# Design review: a nanobody against an AbiEii/AbiGii family nucleotidyl transferase

Target sequence: MASPEKKSYLDKRDFEQGLKALDEEMGKNEMIAAFAPIRMITAGGFLAVMYLQSRSSTGDLDYLLEPEWAKDPDIQRPLKEAIFRTGERLFFDTEWANEDVALFVTSSTREELFRKAEEQNIVLFKGENLVLLAAPMEWAVERKIRRIYAVDRGRKAEFDMNDCLAMLKCLRERQDGPLDREYIRTLNVNSFDVLPDHQIMDLIATAYRDKYNEEIFR

Starting nanobody (VHH): QVQLVESGGSLVQPGGSLRLSCAASGRGYRVDHIGWFRQAPGKEREFVAAIRLDDGKTNYADSAKGRFTLSRDNTKNTVYLQMNSLKPDDTAVYYCAAKAVNTLAPYPSRKLYWGQGTQVTVSS

Computed backbone of the complex, before any changes:
């Protein structure tokens, strides 16, 4: 008997249904329920769909689990099981939510990201068992700038640029004025060896002005 | 820092009972959860039971349900694990853990703290 096709791209309604179902599935595990709520942060396409509304769908929710549970199999195993059961229940792809970004994040960086996310206090979902926060917008924008700068990624630059501009606008509004260009260019939370050049920053500045009719950098 | 002091581990016969205690303390910290874990030689640590201190809700692993009972005293930062109908398979080092937030920090700072462990041995 053929199974229904699994949905590979999820829109806002899909994620709302997915997070609600995930929260319910997490509550079936005694360890998760005992230490609920379990906290995560996320950025990337999910943030673009759900908070910034710069695009209508994305492939997954790419999260980081809170530091105290990051390497704890008593949380990680049932969490992955709950993610899997949610995907089966809703016909989502197996990896509709995942922690693949953790490969690029050290323990100390994870702690710093959570501290800043709590300060930022942008709550994307809050249930009995799961709290999902936006990652620090600076970290999100750095990742997008790096994708735009990395010529050989194979991604459509327009989607990454639109996400980047929305994140920059969020930062501009937070401080009520244009951003320090060199501060943004030298964001290096992920400790890459090569910084974005001034040419890419000019491209971003021009795209921002064209889209929003204001200056992003002072 | 949060300091955890476990006590009550000893040698008991199969079918016997034992009461473990965990006292959590730390100036400037609010303890939100206290739980018990155990680790037998050659095995992974496993969850046993935990209590959420704001409302007293308890959760038990399947291996503990019906035999073990968590309770708390008037200080709300001391919990007891009453273990009844003990079996040789319950032999392990039992650890108390507390999830606490530093109330003096300018932002929420949550950490999980562990005690030193107390030995429970169930043997004839």
């Amino acid at each position: 008997m053929a199974s229904p096709e699994k949905k590979s791209y999820l829109d806002k309604r899909d994620f709302e249904q997915g997070l609600k179902a995930l929260d319910e599935e997490m509550g079936k595990n005694e360890m998760i329920a005992a230490f609920a709520p379990i906290r995560m942060i996320t950025a990337g396409g999910f943030l673009a769909v759900m908070y910034l509304q710069s695009r209508s769908s994305t492939g997954d929710l790419d999260y980081l689990l809170e530091p105290e549970w990051a390497k704890d199999p008593d949380i990680q195993r049932p969490l992955k099981e709950a993610i899997f059961r949610t995907g089966e229940r809703l016909f989502f792809d197996t990896e509709w939510a995942n922690e693949d970004v953790a490969l690029f994040v050290t323990s100390s960086t994870r702690e710093e990201l959570f501290r800043k996310a709590e300060e930022q206090n942008i709550v994307l979902f809050k249930g009995e068992n799961l709290v999902l926060l936006a990652a620090p917008m600076e970290w999100a924008v750095e990742r997008k700038i790096r994708r735009i700068y990395a010529v050989d990624r194979g991604r459509k630059a327009e989607f990454d640029m639109n996400d980047c501009l929305a994140m920059l606008k969020c930062l501009r509004e937070r401080q009520d004025g244009p951003l320090d260009r060199e501060y943004i260019r030298t964001l290096n939370v992920n400790s890459f060896d090569v910084l974005p050049d001034h040419q890419i920053m000019d491209l971003i500045a021009t795209a921002y002005r064209d889209k929003y009719n204001e200056e992003i950098f002072r | 820092q949060v300091q955890l002091v476990e006590s009550g581990g000893s040698l008991v016969q199969p079918g016997g009972s034992l009461r473990l205690s965990c006292a959590a303390s730390g100036r400037g910290y609010r303890v939100d959860h206290i739980g018990w874990f155990r680790q037998a030689p050659g095995k992974e640590r496993e969850f046993v039971a935990a209590i959420r201190l704001d409302d007293g809700k308890t959760n038990y692993a399947d291996s503990a349900k019906g035999r073990f009972t968590l309770s708390r005293d008037n200080t709300k930062n001391t919990v007891y694990l009453q273990m009844n109908s003990l079996k040789p398979d319950d032999t392990a080092v039992y650890y108390c853990a507390a999830k606490a937030v530093n109330t003096l920090a300018p932002y929420p700072s949550r950490k999980l703290y562990w005690g030193q462990g107390t030995q429970v041995t169930v043997s004839s």

The target was a nucleotidyl transferase AbiEii/AbiGii toxin family protein from Eurotiomycetidae. The site centred on its hydrophobic residues Met31, Ala33, Ala34 and Phe35, with Trp69 nearby. Around them lay acidic target residues, including Glu30, Glu66, Glu68, Glu118 and Glu128, along with the basic Arg39 and Arg115. The starting nanobody met this surface with all three CDR loops and part of its framework.

Every verdict on binding came from a score predicted for the interface, and the structures were likewise computed rather than measured. Numbering is sequential along each chain and follows no antibody scheme.

## 1. H33R

The first variant put arginine in place of the binder's His33, a CDR1 residue that rested against target Phe35. Predicted affinity was essentially unchanged, and the starting design was kept. Arg33 still touched Phe35 and formed hydrogen bonds to the target backbone at Ala34 and Ala36. Binder Arg110, however, lost its contacts with target Arg39 and Glu118, which may have offset those bonds.

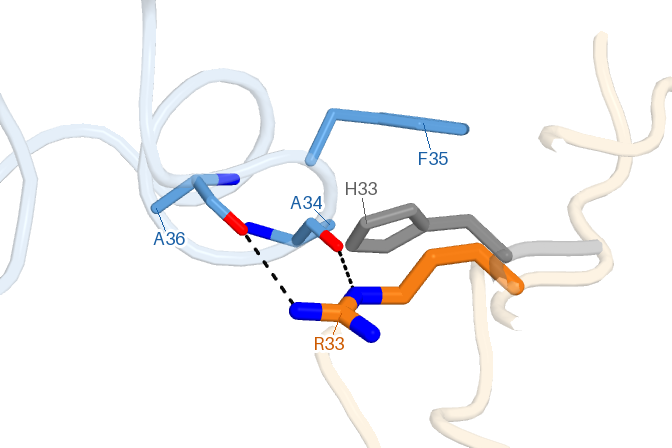
H33R beside target Ala34, Phe35 and Ala36, with the old side chain in gray, the new one in orange and target residues in blue. Here and below, any dashes link polar atoms that lie close in one sampled model; the text goes by what most predictions agree on, which may be fewer bonds.

## 2. P106S, P108N and R110Y

Three CDR3 residues changed together. Pro106 had no steady target contact, Pro108 grazed target Glu118, and Arg110 formed a salt bridge with Glu118 while lying against the similarly charged target Arg39.

The result was a predicted gain, and all three edits were carried forward. Ser106 and Asn108 engaged the target no more than the prolines had. Tyr110 stayed against Arg39, and binder Lys99 added a hydrogen bond to the backbone of target Pro37. Relief of charge repulsion is a plausible reason, but removing two prolines may also have relaxed the loop, and no edit was tested alone.

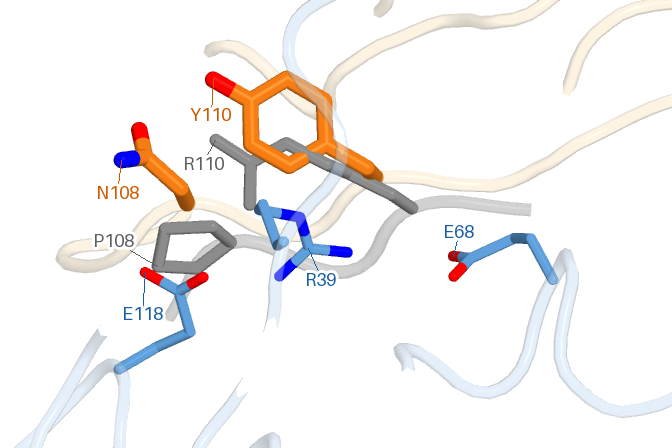
R110Y and P108N with target Arg39, Glu68 and Glu118.

## 3. A50F, Y110H and K111D

In the best design so far, Ala50 of CDR2 touched target Phe35, Tyr110 lay against target Arg39, and neighbouring Lys111 had no lasting partner on the target. Replacing all three left the design about level by the score, so the edits were dropped. The nanobody took a different pose, with Phe50 against target Ala34 and Phe35, and His110 against target Glu68. That rearrangement obscured what each edit contributed.

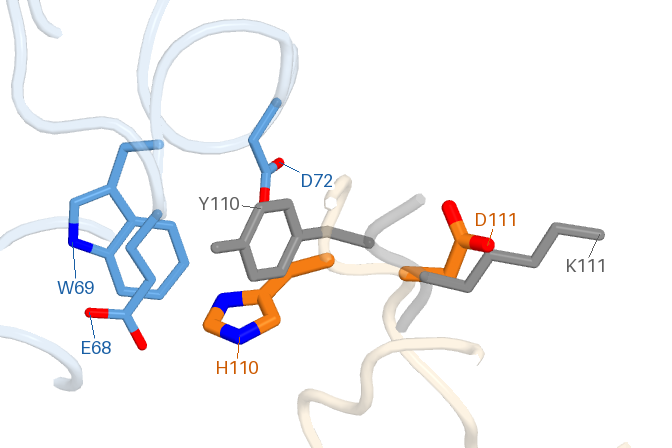
Y110H and K111D near target Glu68, Trp69 and Asp72, with the old binder laid onto the new pose.

## 4. R52Q, N59Q and Y107V

In CDR2, Arg52 only brushed target Glu128, while Asn59 hydrogen-bonded to target Glu30 and touched Ala33 and Ala34. In CDR3, Tyr107 lay across the target helix bearing Arg115, Glu118 and Glu119. With these three replaced, predicted affinity was far lower, and the variant was discarded. It had no reliable pose. Losing the tyrosine ring or crowding position 59 could have been responsible, but the effects could not be separated.

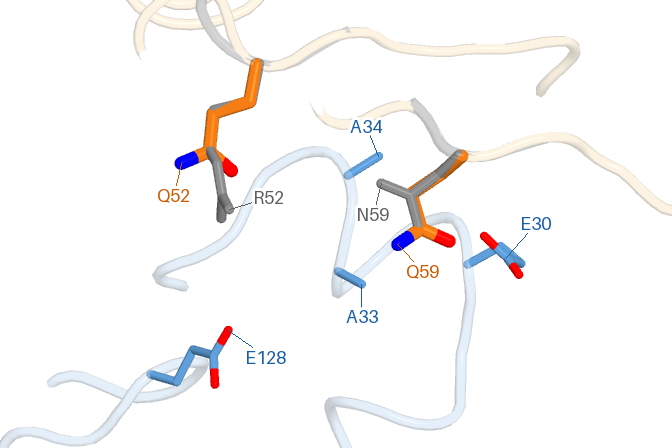
N59Q and R52Q laid onto the earlier design's pose, with target Glu30, Ala33, Ala34 and Glu128.

## 5. H33W

Tryptophan replaced binder His33, which by now hydrogen-bonded to the target backbone at Ala34 and Ala36 as well as touching Phe35. A large predicted loss followed, and histidine stayed. The complex could not be modelled with confidence. The bulky indole probably could not fit so close to the target's main chain while preserving those bonds.

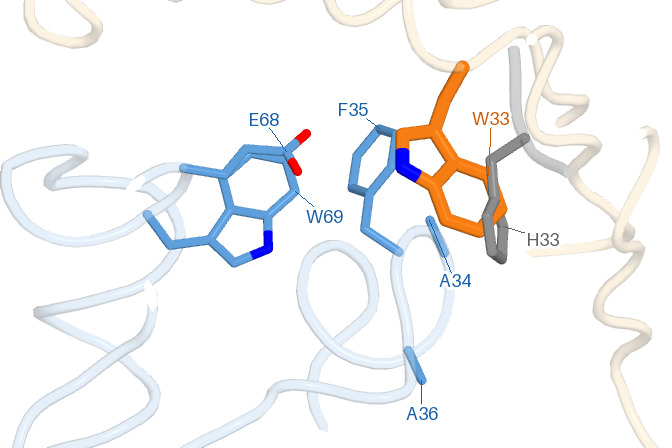
H33W with target Ala34, Phe35, Ala36, Glu68 and Trp69.

## 6. H33Y

The same histidine, set against target Ala34, Phe35 and Ala36, was changed to tyrosine. This variant was far inferior by the score and was not kept. No dependable binding arrangement emerged. Since arginine had been tolerated, length alone seemed an unlikely cause: a flexible chain can bend its hydrogen-bond donors toward the backbone, whereas a large rigid ring has few options.

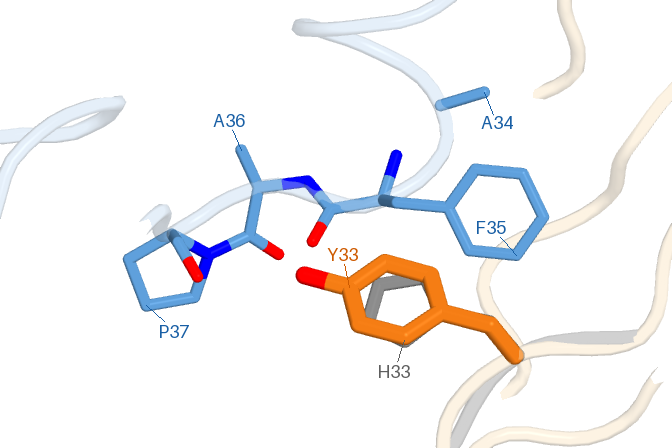
H33Y laid onto the earlier design's pose, beside target Ala34 through Pro37.

## 7. R52H, Y110F and L112Y

Before these edits, binder Arg52 made slight contact with target Glu128, Tyr110 met target Arg39, and Leu112 of CDR3 sat against target Trp69. The combination brought a large predicted loss and was set aside. Without a trustworthy pose, the contacts could not show whether the lost charge, the missing hydroxyl or the added bulk mattered most.

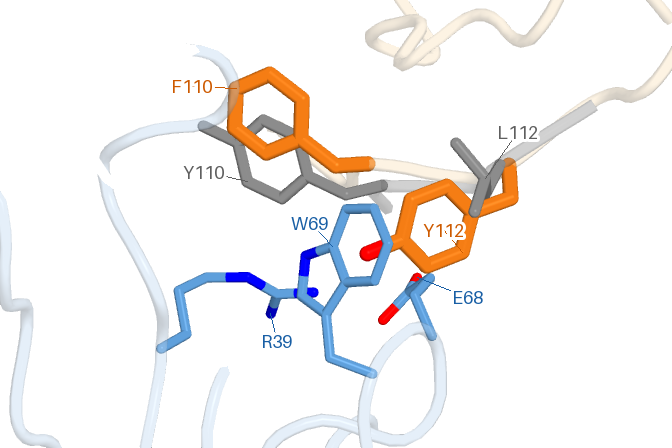
L112Y and Y110F laid onto the earlier design's pose, with target Arg39, Glu68 and Trp69.

## 8. L112F

Here only binder Leu112, the partner of target Trp69, was changed. Predicted affinity was lower, so leucine remained. Phe112 reached target Phe35 and Glu68 in addition to Trp69, but binder His33 lost its hydrogen bond to target Ala34, and binder Lys99 lost its salt bridge to target Glu66. The larger ring appeared to gain packing at the expense of nearby polar contacts.

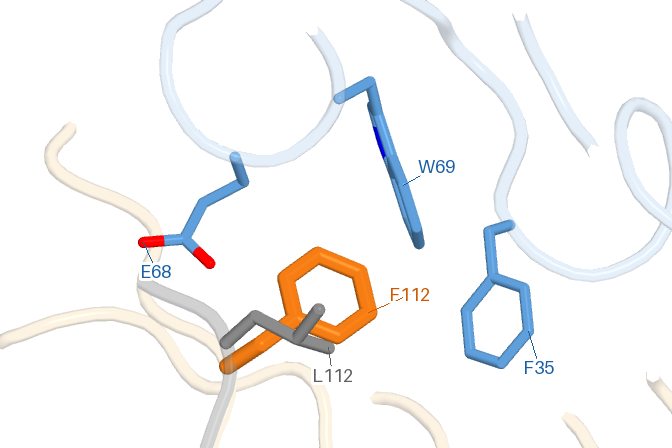
L112F among target Phe35, Glu68 and Trp69.

## 9. K57R

Lys57 in CDR2, which had no consistent contact with the target, became arginine. The variant was superior by the score and became the best design so far. Arg57 formed a salt bridge with target Glu128, probably because its longer reach and broad guanidinium group suited that carboxylate. This seemed to outweigh changes at binder Lys99, which lost its hydrogen bond to target Pro37 and came near the positive target Arg39.

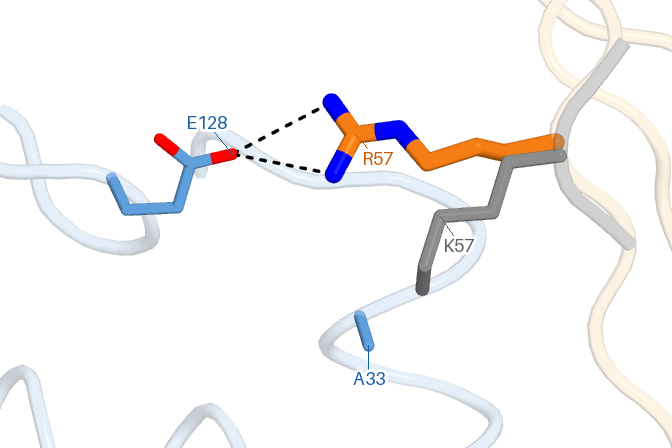
K57R with target Ala33 and Glu128.

## 10. H33Y, Y107K and Y110D

This variant altered binder His33, which contacted target Ala34 and Phe35; binder Tyr107, which covered target Arg115, Glu118 and Glu119; and binder Tyr110, which lay on target Arg39. Predicted affinity fell sharply, and none of the edits was retained. Although the new charges looked complementary to the nearby glutamates and Arg39, no credible pose was found. H33Y had already caused a large predicted loss alone, so the result said little about the other two edits.

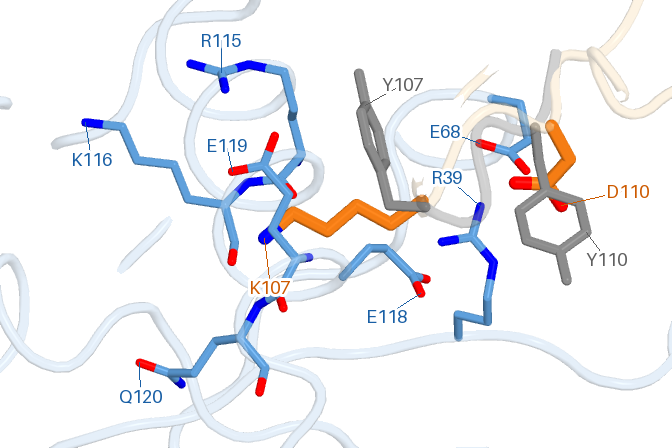
Y110D and Y107K laid onto the earlier design's pose, with target residues including Arg39, Arg115, Glu118 and Glu119.

## 11. N59V

Valine replaced binder Asn59, which hydrogen-bonded to target Glu30 and sat against Ala33 and Ala34. By the score the variant was far inferior, and it was dropped. Its placement on the target was uncertain. Valine cannot make the side-chain hydrogen bond, and it branches close to the backbone, where it may have crowded the target's alanines.

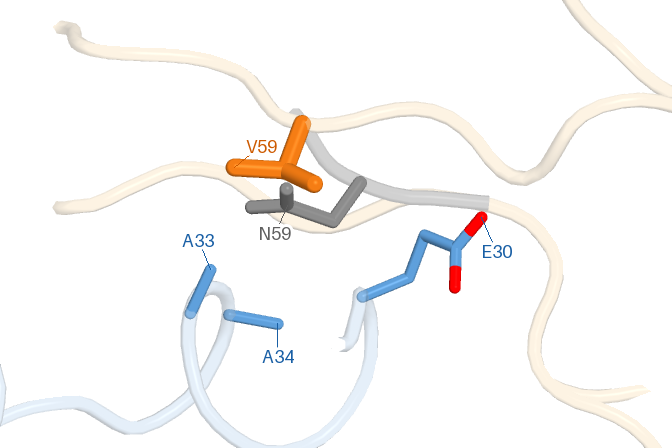
N59V beside target Glu30, Ala33 and Ala34.

## 12. N59G

The next edit removed the binder's Asn59 side chain altogether, including the amide that bonded to target Glu30. Predicted affinity was higher, and glycine was carried forward.

Gly59 only skimmed target Glu30 and Ala34, and the surrounding contacts reorganised. Binder Phe47 left those two residues and met target Asp74, binder Arg52 gained a hydrogen bond to the backbone of target Ala36, and binder Glu44 lost its salt bridge to target Arg77. The extra room or flexibility probably let the nanobody settle more favorably. With the amide evidently dispensable, shape became the likelier explanation for the valine result.

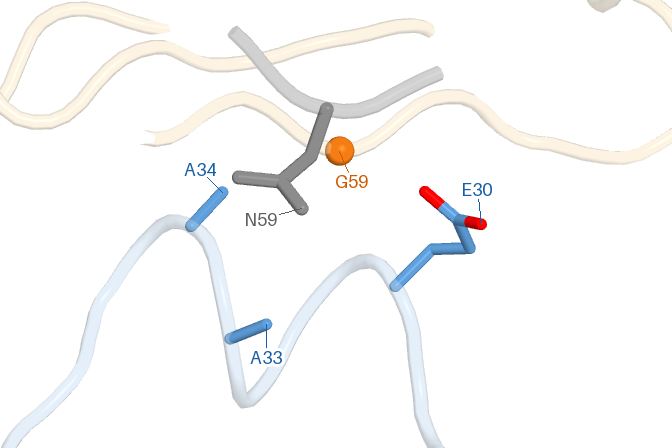
N59G beside target Glu30, Ala33 and Ala34.

## 13. G59N, Y107F and S109L

Asparagine returned in place of binder Gly59, which lightly touched target Glu30 and Ala34. In CDR3, Tyr107, lying on target Arg115, Glu118 and Glu119, lost its hydroxyl, and Ser109, with no steady contact, became leucine. Together they gave a predicted loss, leaving the best design so far unchanged.

Asn59 regained its bond to Glu30, while the contacts of binder Phe47 with target Asp74 and binder Arg52 with target Ala36 disappeared. Phe107 no longer reached Glu119, and Leu109 only grazed the target. Undoing the glycine edit could account for the loss, though the other edits may have contributed.

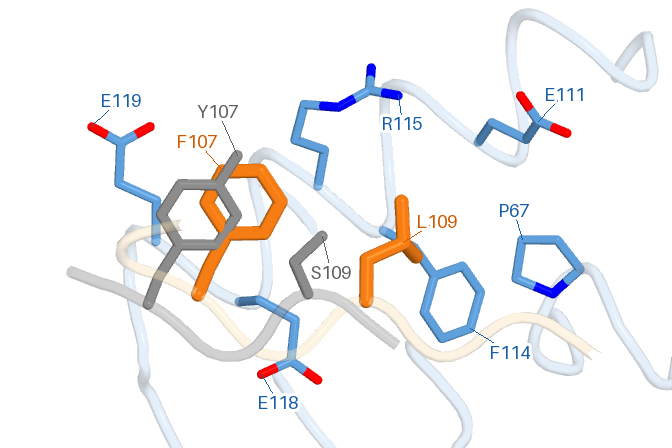
Y107F and S109L with target residues including Pro67, Phe114, Arg115, Glu118 and Glu119.

## 14. K99L

Leucine replaced Lys99 of CDR3, which formed a salt bridge with target Glu66 and touched Glu68, but also sat near target Arg39. Predicted affinity was much lower, so lysine stayed. No convincing pose remained. Attraction to the two glutamates was probably worth more than relief from Arg39, and leucine would have placed a nonpolar group among charges.

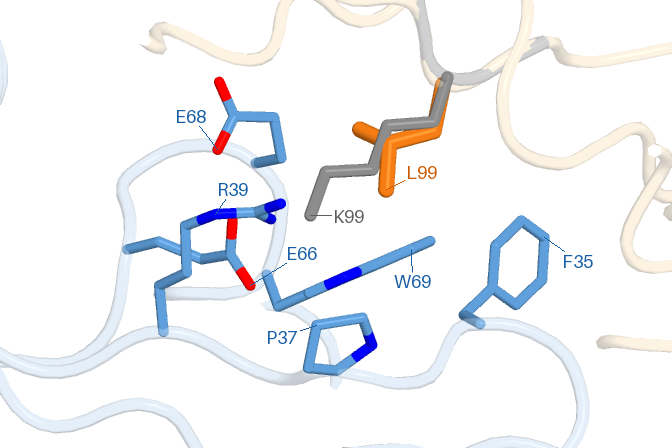
K99L laid onto the earlier design's pose, with target residues including Arg39, Glu66 and Glu68.

## 15. H33R

Arginine was tried again at binder position 33, where histidine now touched target Phe35 and Ala36 and bonded to the backbone of Ala34 and Ala36. This time it was inferior by the score and was not adopted. Arg33 kept the hydrogen bonds but not the packing against Ala36. Binder Arg52 moved its hydrogen bond from target Ala36 to Ala33, and binder Arg57 lost contact with Ala33. The adjusted interface may have had less room for an edit that was once neutral.

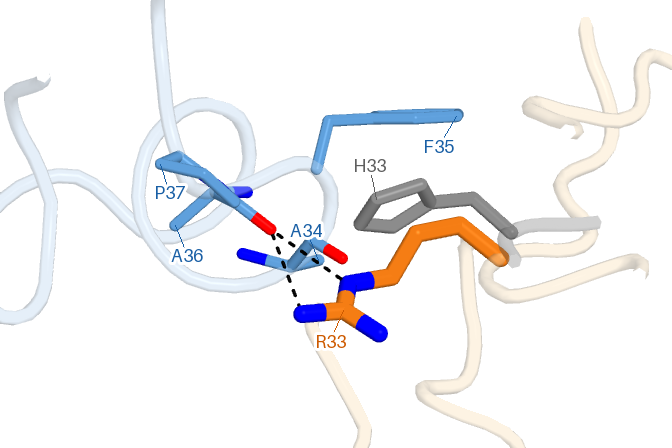
H33R with target Ala34, Phe35, Ala36 and Pro37.

## 16. H33W

Tryptophan was also revisited in place of binder His33, still seated against target Ala34 through Ala36. The predicted loss was large, and the edit was discarded. The pose shifted, taking Trp33 to target Asp100, Leu103 and Phe104, while binder Phe37 lost target Met31 and Phe35. This again suggested that the original site could not accommodate an indole.

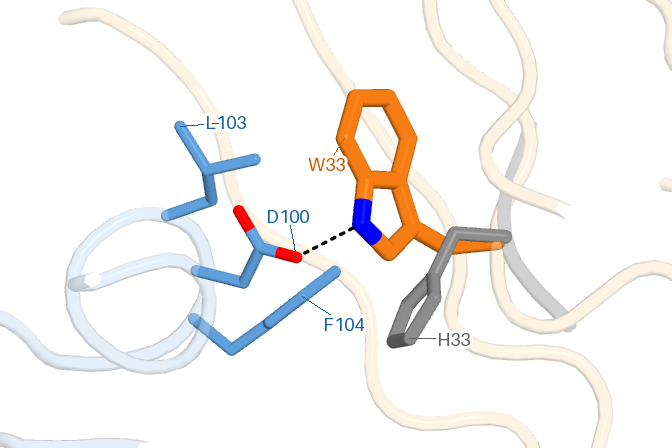
H33W near target Asp100, Leu103 and Phe104, with the old binder laid onto the new pose.

## 17. A105L

Ala105 in CDR3, which made no steady contact with the target, was enlarged to leucine. Predicted affinity hardly moved, and alanine was kept. Leu105 found no lasting partner either, which probably explained the lack of effect.

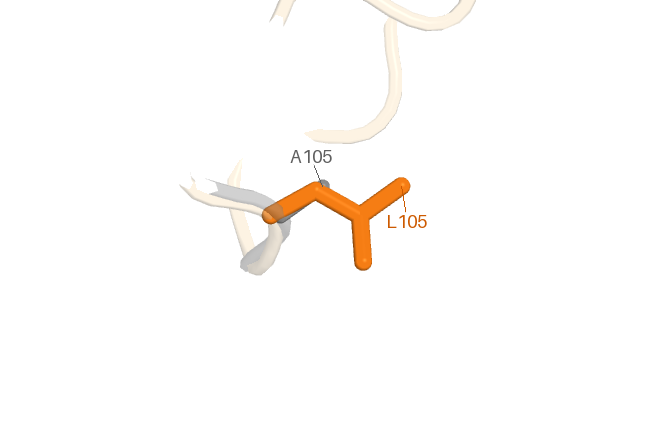
A105L, with no target residue close enough to be drawn.

## The final design and what the predictions favored

Best design overall: QVQLVESGGSLVQPGGSLRLSCAASGRGYRVDHIGWFRQAPGKEREFVAAIRLDDGRTGYADSAKGRFTLSRDNTKNTVYLQMNSLKPDDTAVYYCAAKAVNTLASYNSYKLYWGQGTQVTVSS

This was variant 12, carrying K57R, N59G, P106S, P108N and R110Y. Its predicted affinity was far higher than that of the starting nanobody, and its interface was modelled with confidence.

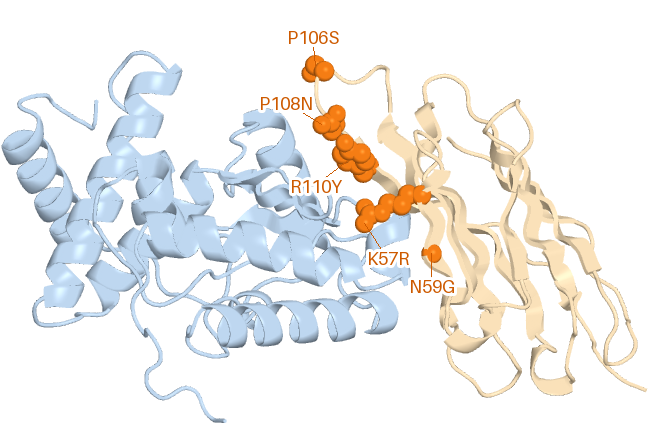
The whole final complex, with the target in pale blue, the binder in pale orange and the side chains that differ from the start as orange spheres.

The predictions favored a close fit around target Met31, Phe35 and Trp69, supplied by the binder's hydrophobic Phe37, Phe47, Ala50 and Leu112. Beside them, they preferred a compact histidine at binder position 33 to bond with the target backbone, and glycine at 59. Positive binder side chains suited the acidic rim: Lys99 at target Glu66, Arg52 and Arg57 at target Glu128, and Lys65 at target Glu30. Binder Tyr107 covered the helix around target Glu118, and neutral Tyr110 met target Arg39, although neither position was tested alone.

The predictions argued against larger rings at binder position 33, valine at 59, a hydrophobic replacement for Lys99 and aromatic bulk at 112. Overall, they favored compact side chains at the centre of the site and well-placed positive charges around it.